Scientist: A phenylalanine on a target loop stands out at this site, with several binder side chains gathered around it. The target is a DUF1934 domain-containing protein from a Clostridiaceae bacterium.

Target sequence: MKKENVSNTMNKSQQVIIHIISEQWVTGQVLEPMKFMTTGLLTHDEKNDEWTVSYDESEATGMTGTKTSLRLTKDGHVHFIRTGSVQMDVLFESGNHFLSQMETPFGLLDISILTNEVKGNLSEQGGELSLGYSLNVPQQEKISTKLNLTVAPKT

Starting minibinder, 94 residues: EEEDLSEAFRGFLKKFSEKQRKLIKKIYRLIKKLRSSKKNDEEIRKEIKKVVKENFNDPTLKKMLKQIFKSGNPYAIIIFLAFLKFVEEIKKKE

Modelled complex:
């Protein structure tokens, strides 16, 4: 039997339903919220007492072929990883800037991500994860996002 | 001969109208030609500039920004911001 008992002795995974609300605004204008629901995994790293929510992206998000994971660290940060057709590795620490250079179809892009808010409370019963961040590209408008995930066991 | 586009780029393109997708794809193909060709570079740059100036004024770009934000897709937003940077650089050149 491939198992509900994960063979990694330090991790335990369960299937969950994830409701995602993404709110965005550009200076002077609030955009229509995006809402979607997906299934995924909630993983507990028992050694570090850290929780990871992971799921496959879809056509609804425009990132088919990408796996996304959000790890809530003990310090209250979120390690945001995307693998597959989109690759990202961002640590969201409240009040900190994350600087990156990304290759795109239209050239290299310097980006700065300011983390406005990180909140999370995850347990075996699921919970909630909230990220607020602002994306800044030099000489472009600042784009702010608030991402809210609600995680519940799939029963 | 259609070039395989990444899933992320296809997802980005789906947020726009058919006309917008064709124009964005045309610019992308011209950029690829420019990167791979040592001949006709000036003609390719001239064609890119023409497409940009004729089709992507500031009101149009602001409308497109709203369209991409509705997706809530951070990667599509990043691709569009790179597109905006490219378009603005082209508009500044003579």
């Amino acid at each position: 039997m491939k198992k509900e008992n994960v063979s990694n002795t330090m991790n335990k995974s369960q299937q969950v339903i994830i409701h995602i609300i993404s709110e965005q605004w550009v200076t002077g204008q609030v955009l229509e919220p995006m809402k979607f629901m997906t299934t995924g995994l909630l993983t507990h790293d028992e050694k570090n007492d850290e929780w990871t929510v992971s799921y496959d992206e879809s056509e609804a998000t425009g990132m088919t072929g990408t796996k996304t994971s959000l790890r809530l660290t003990k310090d209250g940060h979120v390690h945001f990883i995307r693998t597959g057709s989109v690759q990202m590795d961002v640590l969201f620490e409240s009040g900190n800037h994350f600087l990156s250079q990304m290759e795109t179809p239209f050239g290299l892009l310097d980006i700065s991500i300011l983390t406005n808010e990180v909140k999370g409370n995850l347990s075996e019963q699921g919970g909630e994860l909230s990220l607020g961040y602002s994306l800044n590209v030099p000489q472009q408008e600042k784009i702010s996002t608030k991402l809210n995930l609600t995680v519940a066991p799939k029963t | 001969e259609e070039e395989d586009l990444s899933e992320a780029f296809r997802g980005f393109l789906k947020k726009f109208s058919e006309k917008q997708r064709k124009l964005i794809k045309k610019i992308y193909r011209l950029i690829k030609k420019l990167r791979s060709s040592k001949k006709n570079d000036e003609e390719i740059r001239k064609e890119i500039k023409k497409v940009v100036k004729e089709n992507f004024n500031d009101p149009t770009l602001k409308k497109m920004l709203k369209q991409i934000f509705k997706s809530g897709n951070p990667y599509a937003i990043i691709i569009f911001l790179a597109f905006l940077k490219f378009v603005e650089e082209i508009k500044k050149k003579e």

Colleague: That is target F106, which with its neighbour P105 meets binder helices 2 and 5. All the structures and binding effects here come from computed models of the complex, with nothing measured. Each variant is compared with the parent, the best binder so far, and only an improvement replaces it.

Scientist: If L65K goes into the binder, is the complex more or less stable?

Colleague: More stable, by prediction, so L65K enters the parent. The leucine on helix 4 has no lasting contact with the target, while lysine lies against target E141 and forms a salt bridge. That charge pairing probably outweighs binder F69 losing contact with target L31 and I143.

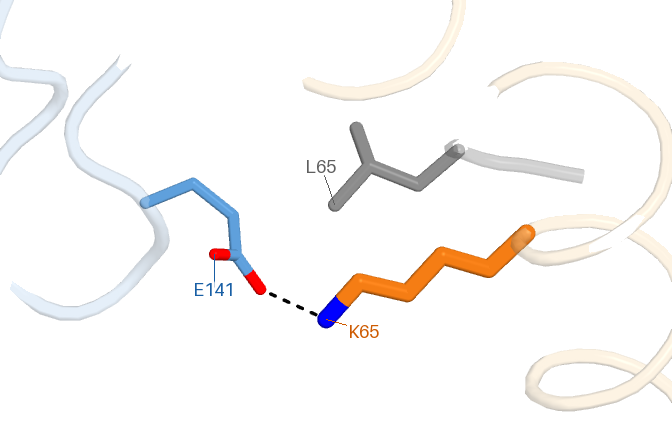
L65K beside target E141, with the old side chain gray, the new one orange and the target's residues blue. Each close-up shows one of several predicted models, with close polar atoms joined by dashes; a bond that most other predictions lack is treated as absent in the text.

Scientist: R35N: keep or toss, binding-wise?

Colleague: Either, as predicted binding is about the same, so the parent stands. Arginine on helix 2 only grazes target P105, F106 and G107, and the shorter asparagine makes no consistent contact. There seems to be little to lose.

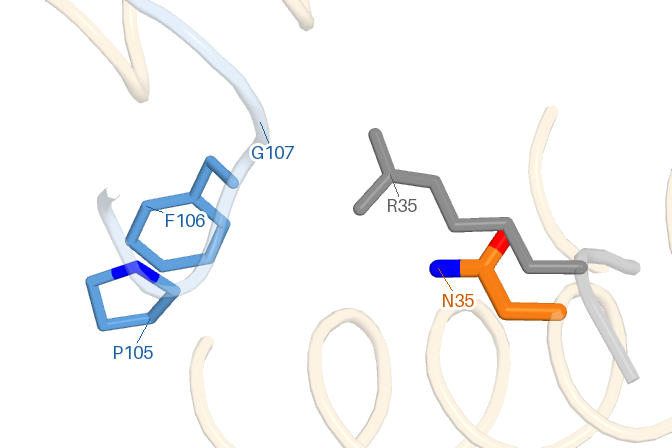
R35N with target P105, F106 and G107.

Scientist: If we make A82F, do we lose affinity?

Colleague: Yes, predicted affinity falls sharply, and alanine stays. Its methyl group on helix 5 fits against target T104 and L109. With phenylalanine the binder cannot be placed reliably, which suggests there is no room for a ring.

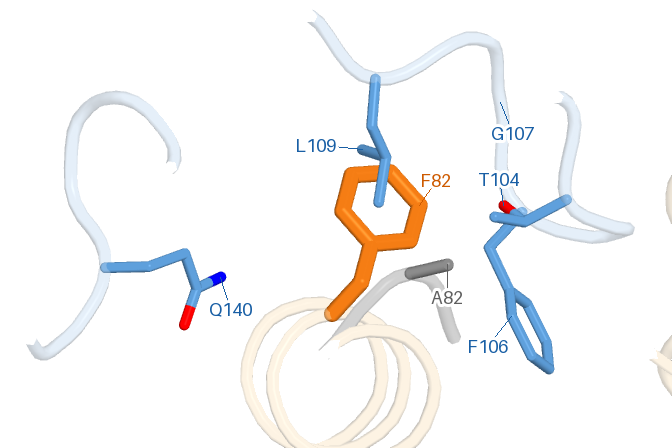
A82F with target T104, F106, G107, L109 and Q140.

Scientist: What happens to affinity when I31V is introduced?

Colleague: It holds steady in the model, and I31 stays. Isoleucine on helix 2 rests on target F106, whereas the smaller valine just brushes target P105. Binder I27 and Y28 pick up contact with F106, perhaps compensating.

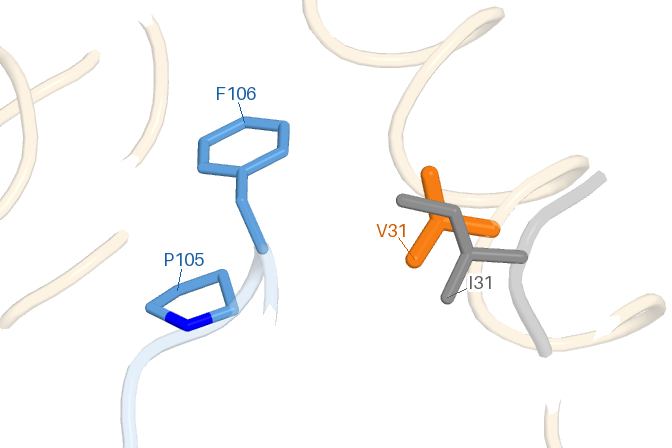
I31V near target P105 and F106.

Scientist: Frankly, is F86L bad news for binding?

Colleague: No, the prediction is neutral, so it isn't adopted. Phenylalanine on helix 5 hardly reaches target F106, while leucine settles against it. Binder Y28 also meets that ring, and binder K65 hydrogen-bonds to target Q140, but these additions bring no evident benefit.

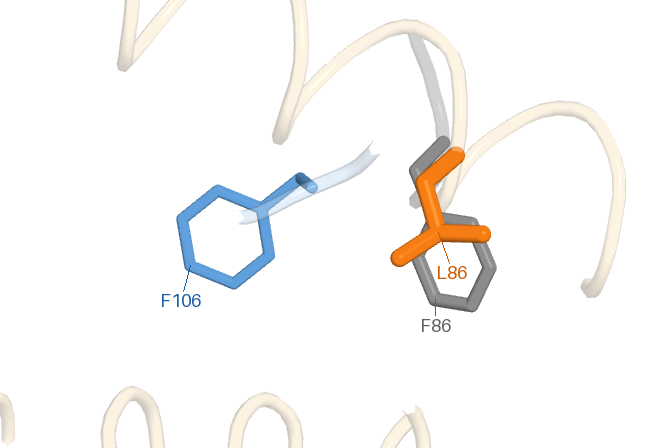
F86L beside target F106.

Scientist: Is binding diminished in the F9Y variant?

Colleague: Yes, predicted binding is diminished, so the parent keeps F9. Either ring, in this loop near the binder's N-terminus, lies against target P105 and F106, and the variant adds contact between binder F12 and target F106. The contacts don't explain the loss, though a hydroxyl may be costly in such nonpolar surroundings.

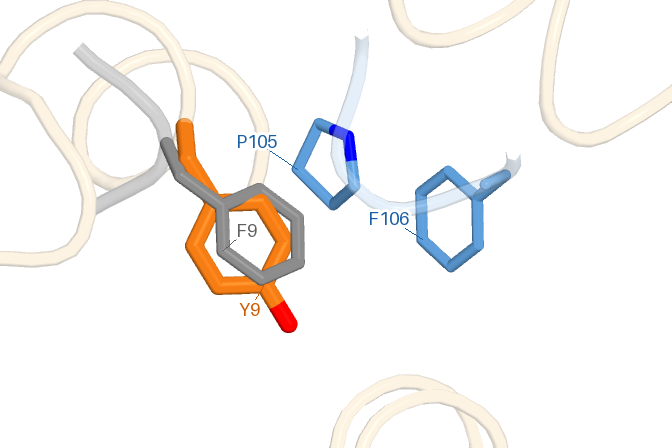
F9Y with target P105 and F106, the old binder laid onto the new pose.

Scientist: With L81Y, would the complex be more or less stable?

Colleague: More stable in the prediction, and L81Y joins L65K in the parent. Leucine on helix 5 contacts target V137, Q140 and E141, with a backbone hydrogen bond to Q140. Tyrosine contacts target V137, Q140 and I143 and hydrogen-bonds to the backbone of E141, while binder K65 gains a hydrogen bond to Q140. A ring with a polar tip seems to suit this partly greasy, partly polar patch.

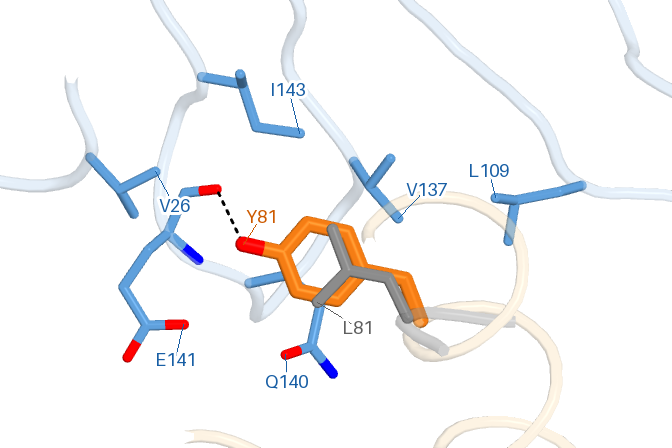
L81Y among target V137, Q140, E141 and I143.

Scientist: Keep or toss F69Y?

Colleague: Either; modelled binding is unaffected, and the parent is unchanged. Both rings on helix 4 touch target V26 and E141. Tyrosine adds a hydrogen bond to E141, but binder K65 loses its salt bridge there and its bond to target Q140. It looks like an even trade.

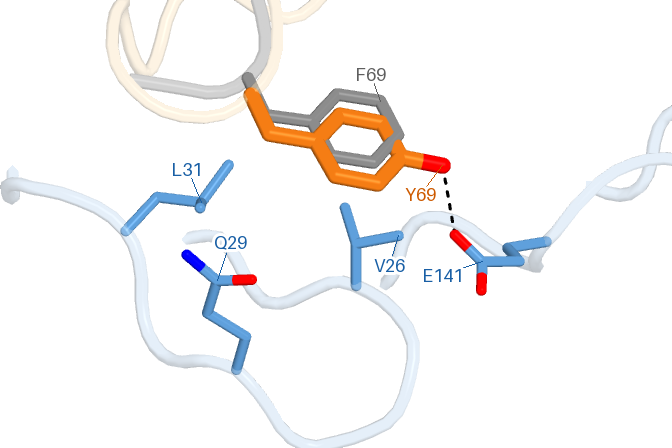
F69Y with target V26, Q29, L31 and E141.

Scientist: Do we lose affinity with Y81R?

Colleague: Yes, computed affinity falls, so tyrosine stays. Arginine preserves the hydrogen bond to the backbone of target E141 but gives up target V137 and I143. The binder shifts, making some new contacts while losing others, including binder I24 against target F106. The hydrogen bond apparently cannot stand in for the hydrophobic packing that leucine and tyrosine both supply.

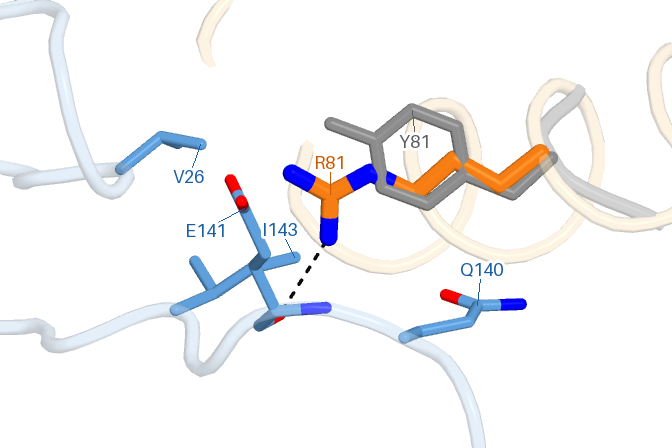
Y81R with target V26, Q140, E141 and I143, the old binder laid onto the new pose.

Scientist: What does N73Y do to affinity?

Colleague: Predicted affinity holds steady, and N73 remains. This loop asparagine hydrogen-bonds to the backbone of target T61. Tyrosine instead leans on target M34 and T61, while binder Y75 loses target M63, so gains and losses may cancel.

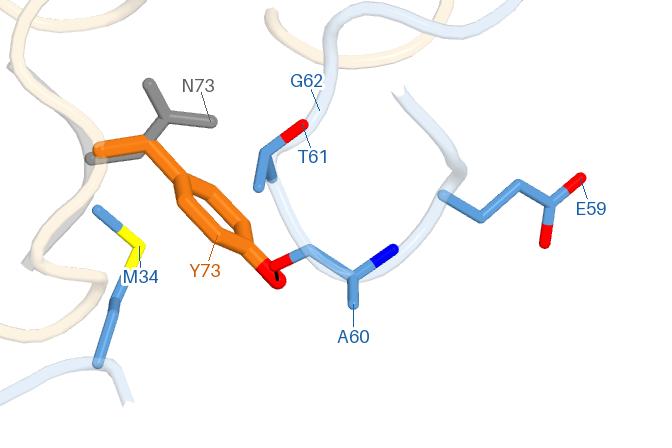
N73Y near target M34, E59, T61 and G62.

Scientist: Is I78L bad news for binding?

Colleague: No, it's neutral in the model, and the parent stays. Isoleucine on helix 5 touches target M102 and L135. Leucine, branching farther from the backbone, also reaches target L109, I111 and I143, and binder Y81 gains L109. This hydrophobic patch seems to accept either shape.

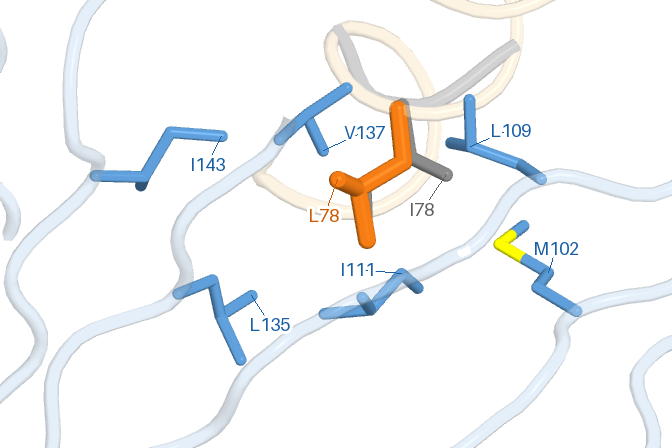
I78L among target M102, L109, I111, L135 and I143.

Scientist: Does L84I diminish binding?

Colleague: No, binding is expected to be undiminished, though no better, so L84 stays. Both isomers on helix 5 only skim target Q140, which may be why the branching matters little.

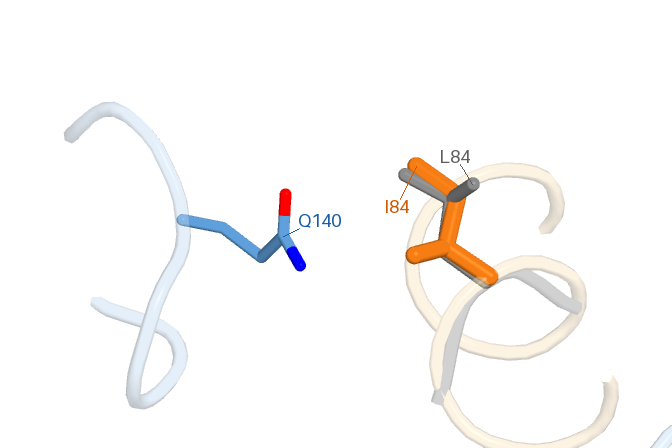
L84I beside target Q140.

Scientist: Would F9A make the complex more or less stable?

Colleague: About equally stable, as computed, leaving the parent as it is. Alanine gives up the ring's contacts with target P105 and F106. Meanwhile binder R10 forms a salt bridge with target E59, and binder I79 meets target T104. So the ring appears dispensable, even though adding a hydroxyl to it hurts.

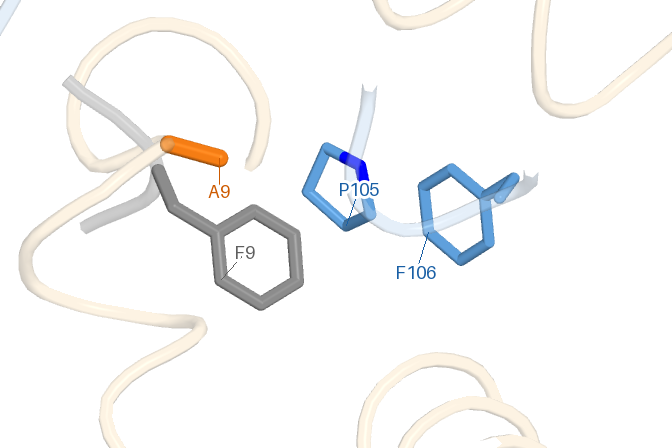
F9A near target P105 and F106.

Scientist: And A82I, keep or toss?

Colleague: Toss; predicted binding is far worse. Alanine's close fit against target T104 and L109 gives way to a complex with no dependable arrangement. A branched side chain fares like the aromatic one, pointing to size as the likely problem.

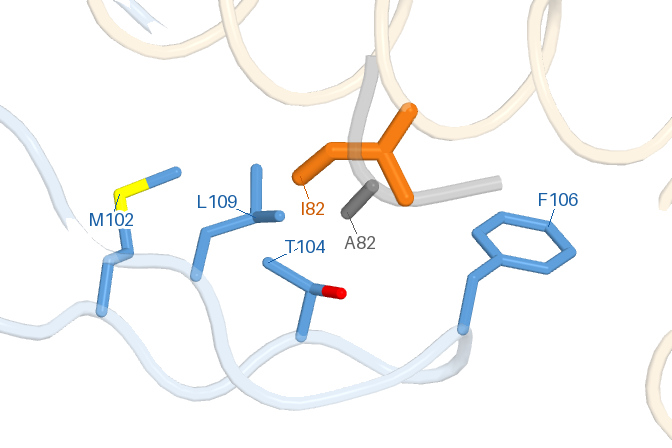
A82I with target M102, T104, F106 and L109.

Scientist: If we make K14R, does it cost affinity?

Colleague: No, modelled affinity is kept, and so is the parent. Lysine on helix 1 scarcely meets target E59, while arginine forms a salt bridge with it. Competition from water may leave that pairing worth little.

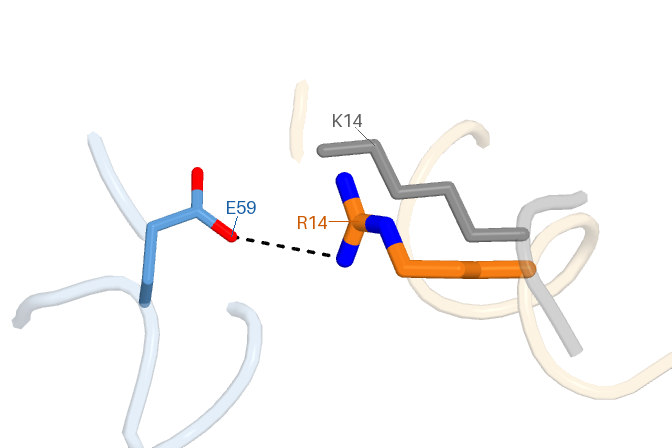
K14R beside target E59.

Scientist: What happens to affinity with F9A/R35E/Y75M/I78L?

Colleague: It is predicted to hold steady, so the set isn't carried forward. A9 retains only a glancing contact with target P105, and E35 loses arginine's light touch on that loop. On helix 5, M75 keeps tyrosine's target partners M63, V86 and M102 and adds M88, while L78 again extends to target L109, I111 and I143. The wider packing gives no net gain, and the individual effects can't be separated here.

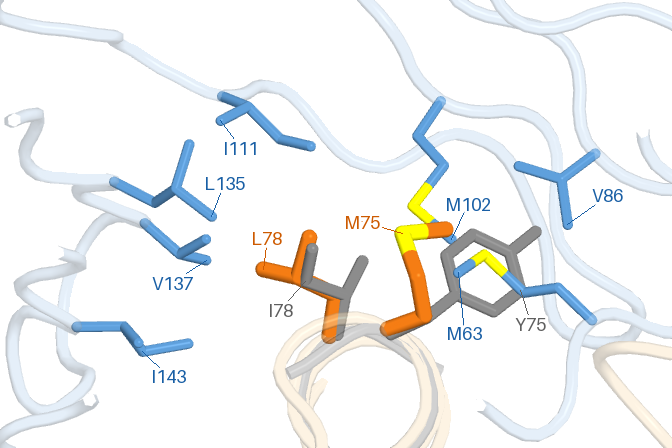
Y75M/I78L with target M63, V86, M102, I111, L135 and I143.

Scientist: Is F9A/F69Y/I78L/E88K bad news for binding?

Colleague: No, good news: predicted binding rises, and this becomes the parent. A9 releases target F106, while binder L5 meets target P105 and binder R10 pairs with target E59. Y69 hydrogen-bonds to target E141 as binder K65 loses its contacts, and L78 makes its broader hydrophobic contacts. On helix 5, K88 hydrogen-bonds to target Q139, where glutamate has no regular partner. The first three substitutions are each neutral alone, but E88K is never tried alone, so the gain belongs to the combination.

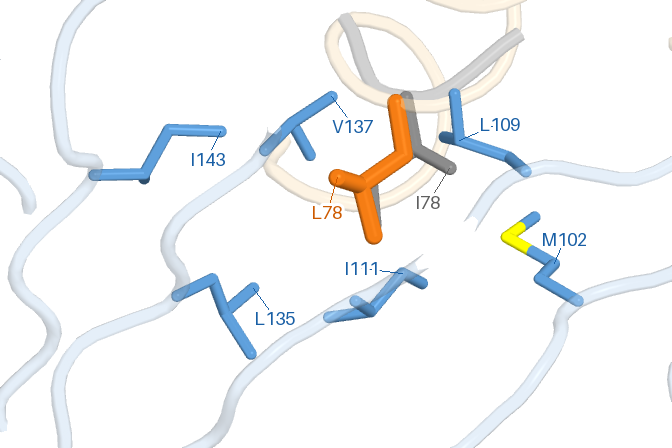
I78L with target M102, L109, I111, L135, V137 and I143.

Scientist: Which design is best overall?

Colleague: That one, carrying F9A/L65K/F69Y/I78L/L81Y/E88K. It is predicted to bind far better than the starting design, with a confidently modelled interface.

Final sequence: EEEDLSEAARGFLKKFSEKQRKLIKKIYRLIKKLRSSKKNDEEIRKEIKKVVKENFNDPTLKKMKKQIYKSGNPYAILIFYAFLKFVKEIKKKE

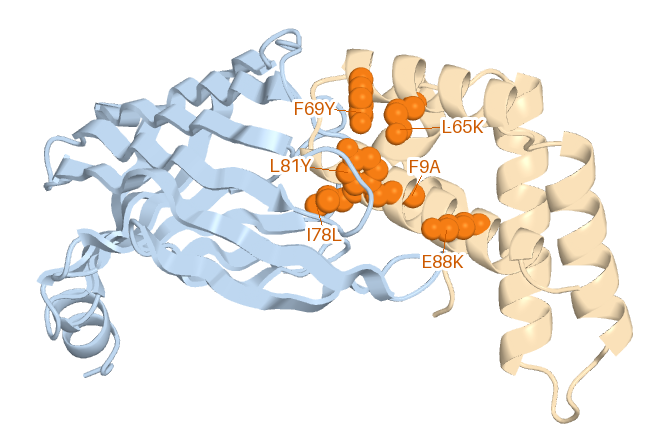
The whole final complex, target pale blue and binder pale orange, with side chains that differ from the start as orange spheres.

Scientist: So what does this target want from a binder?

Colleague: The predictions favor a largely hydrophobic face on helix 5. Binder Y75 covers target M63, V86 and M102, and leucine or isoleucine at 78 sits against target M102 and L135. Position 81 does best with tyrosine, which combines packing on target V137 and I143 with a bond to the target backbone, and position 82 favors the small alanine. Binder F12, I24, I79 and F83 surround target F106, with binder L5 and Y28 on target P105.

At the polar edge, the favored design offers hydrogen-bond donors, Y69 to target E141 and K88 to target Q139, although extra contacts alone often change nothing. The models argue against bulk at binder position 82, arginine at 81 and tyrosine at 9.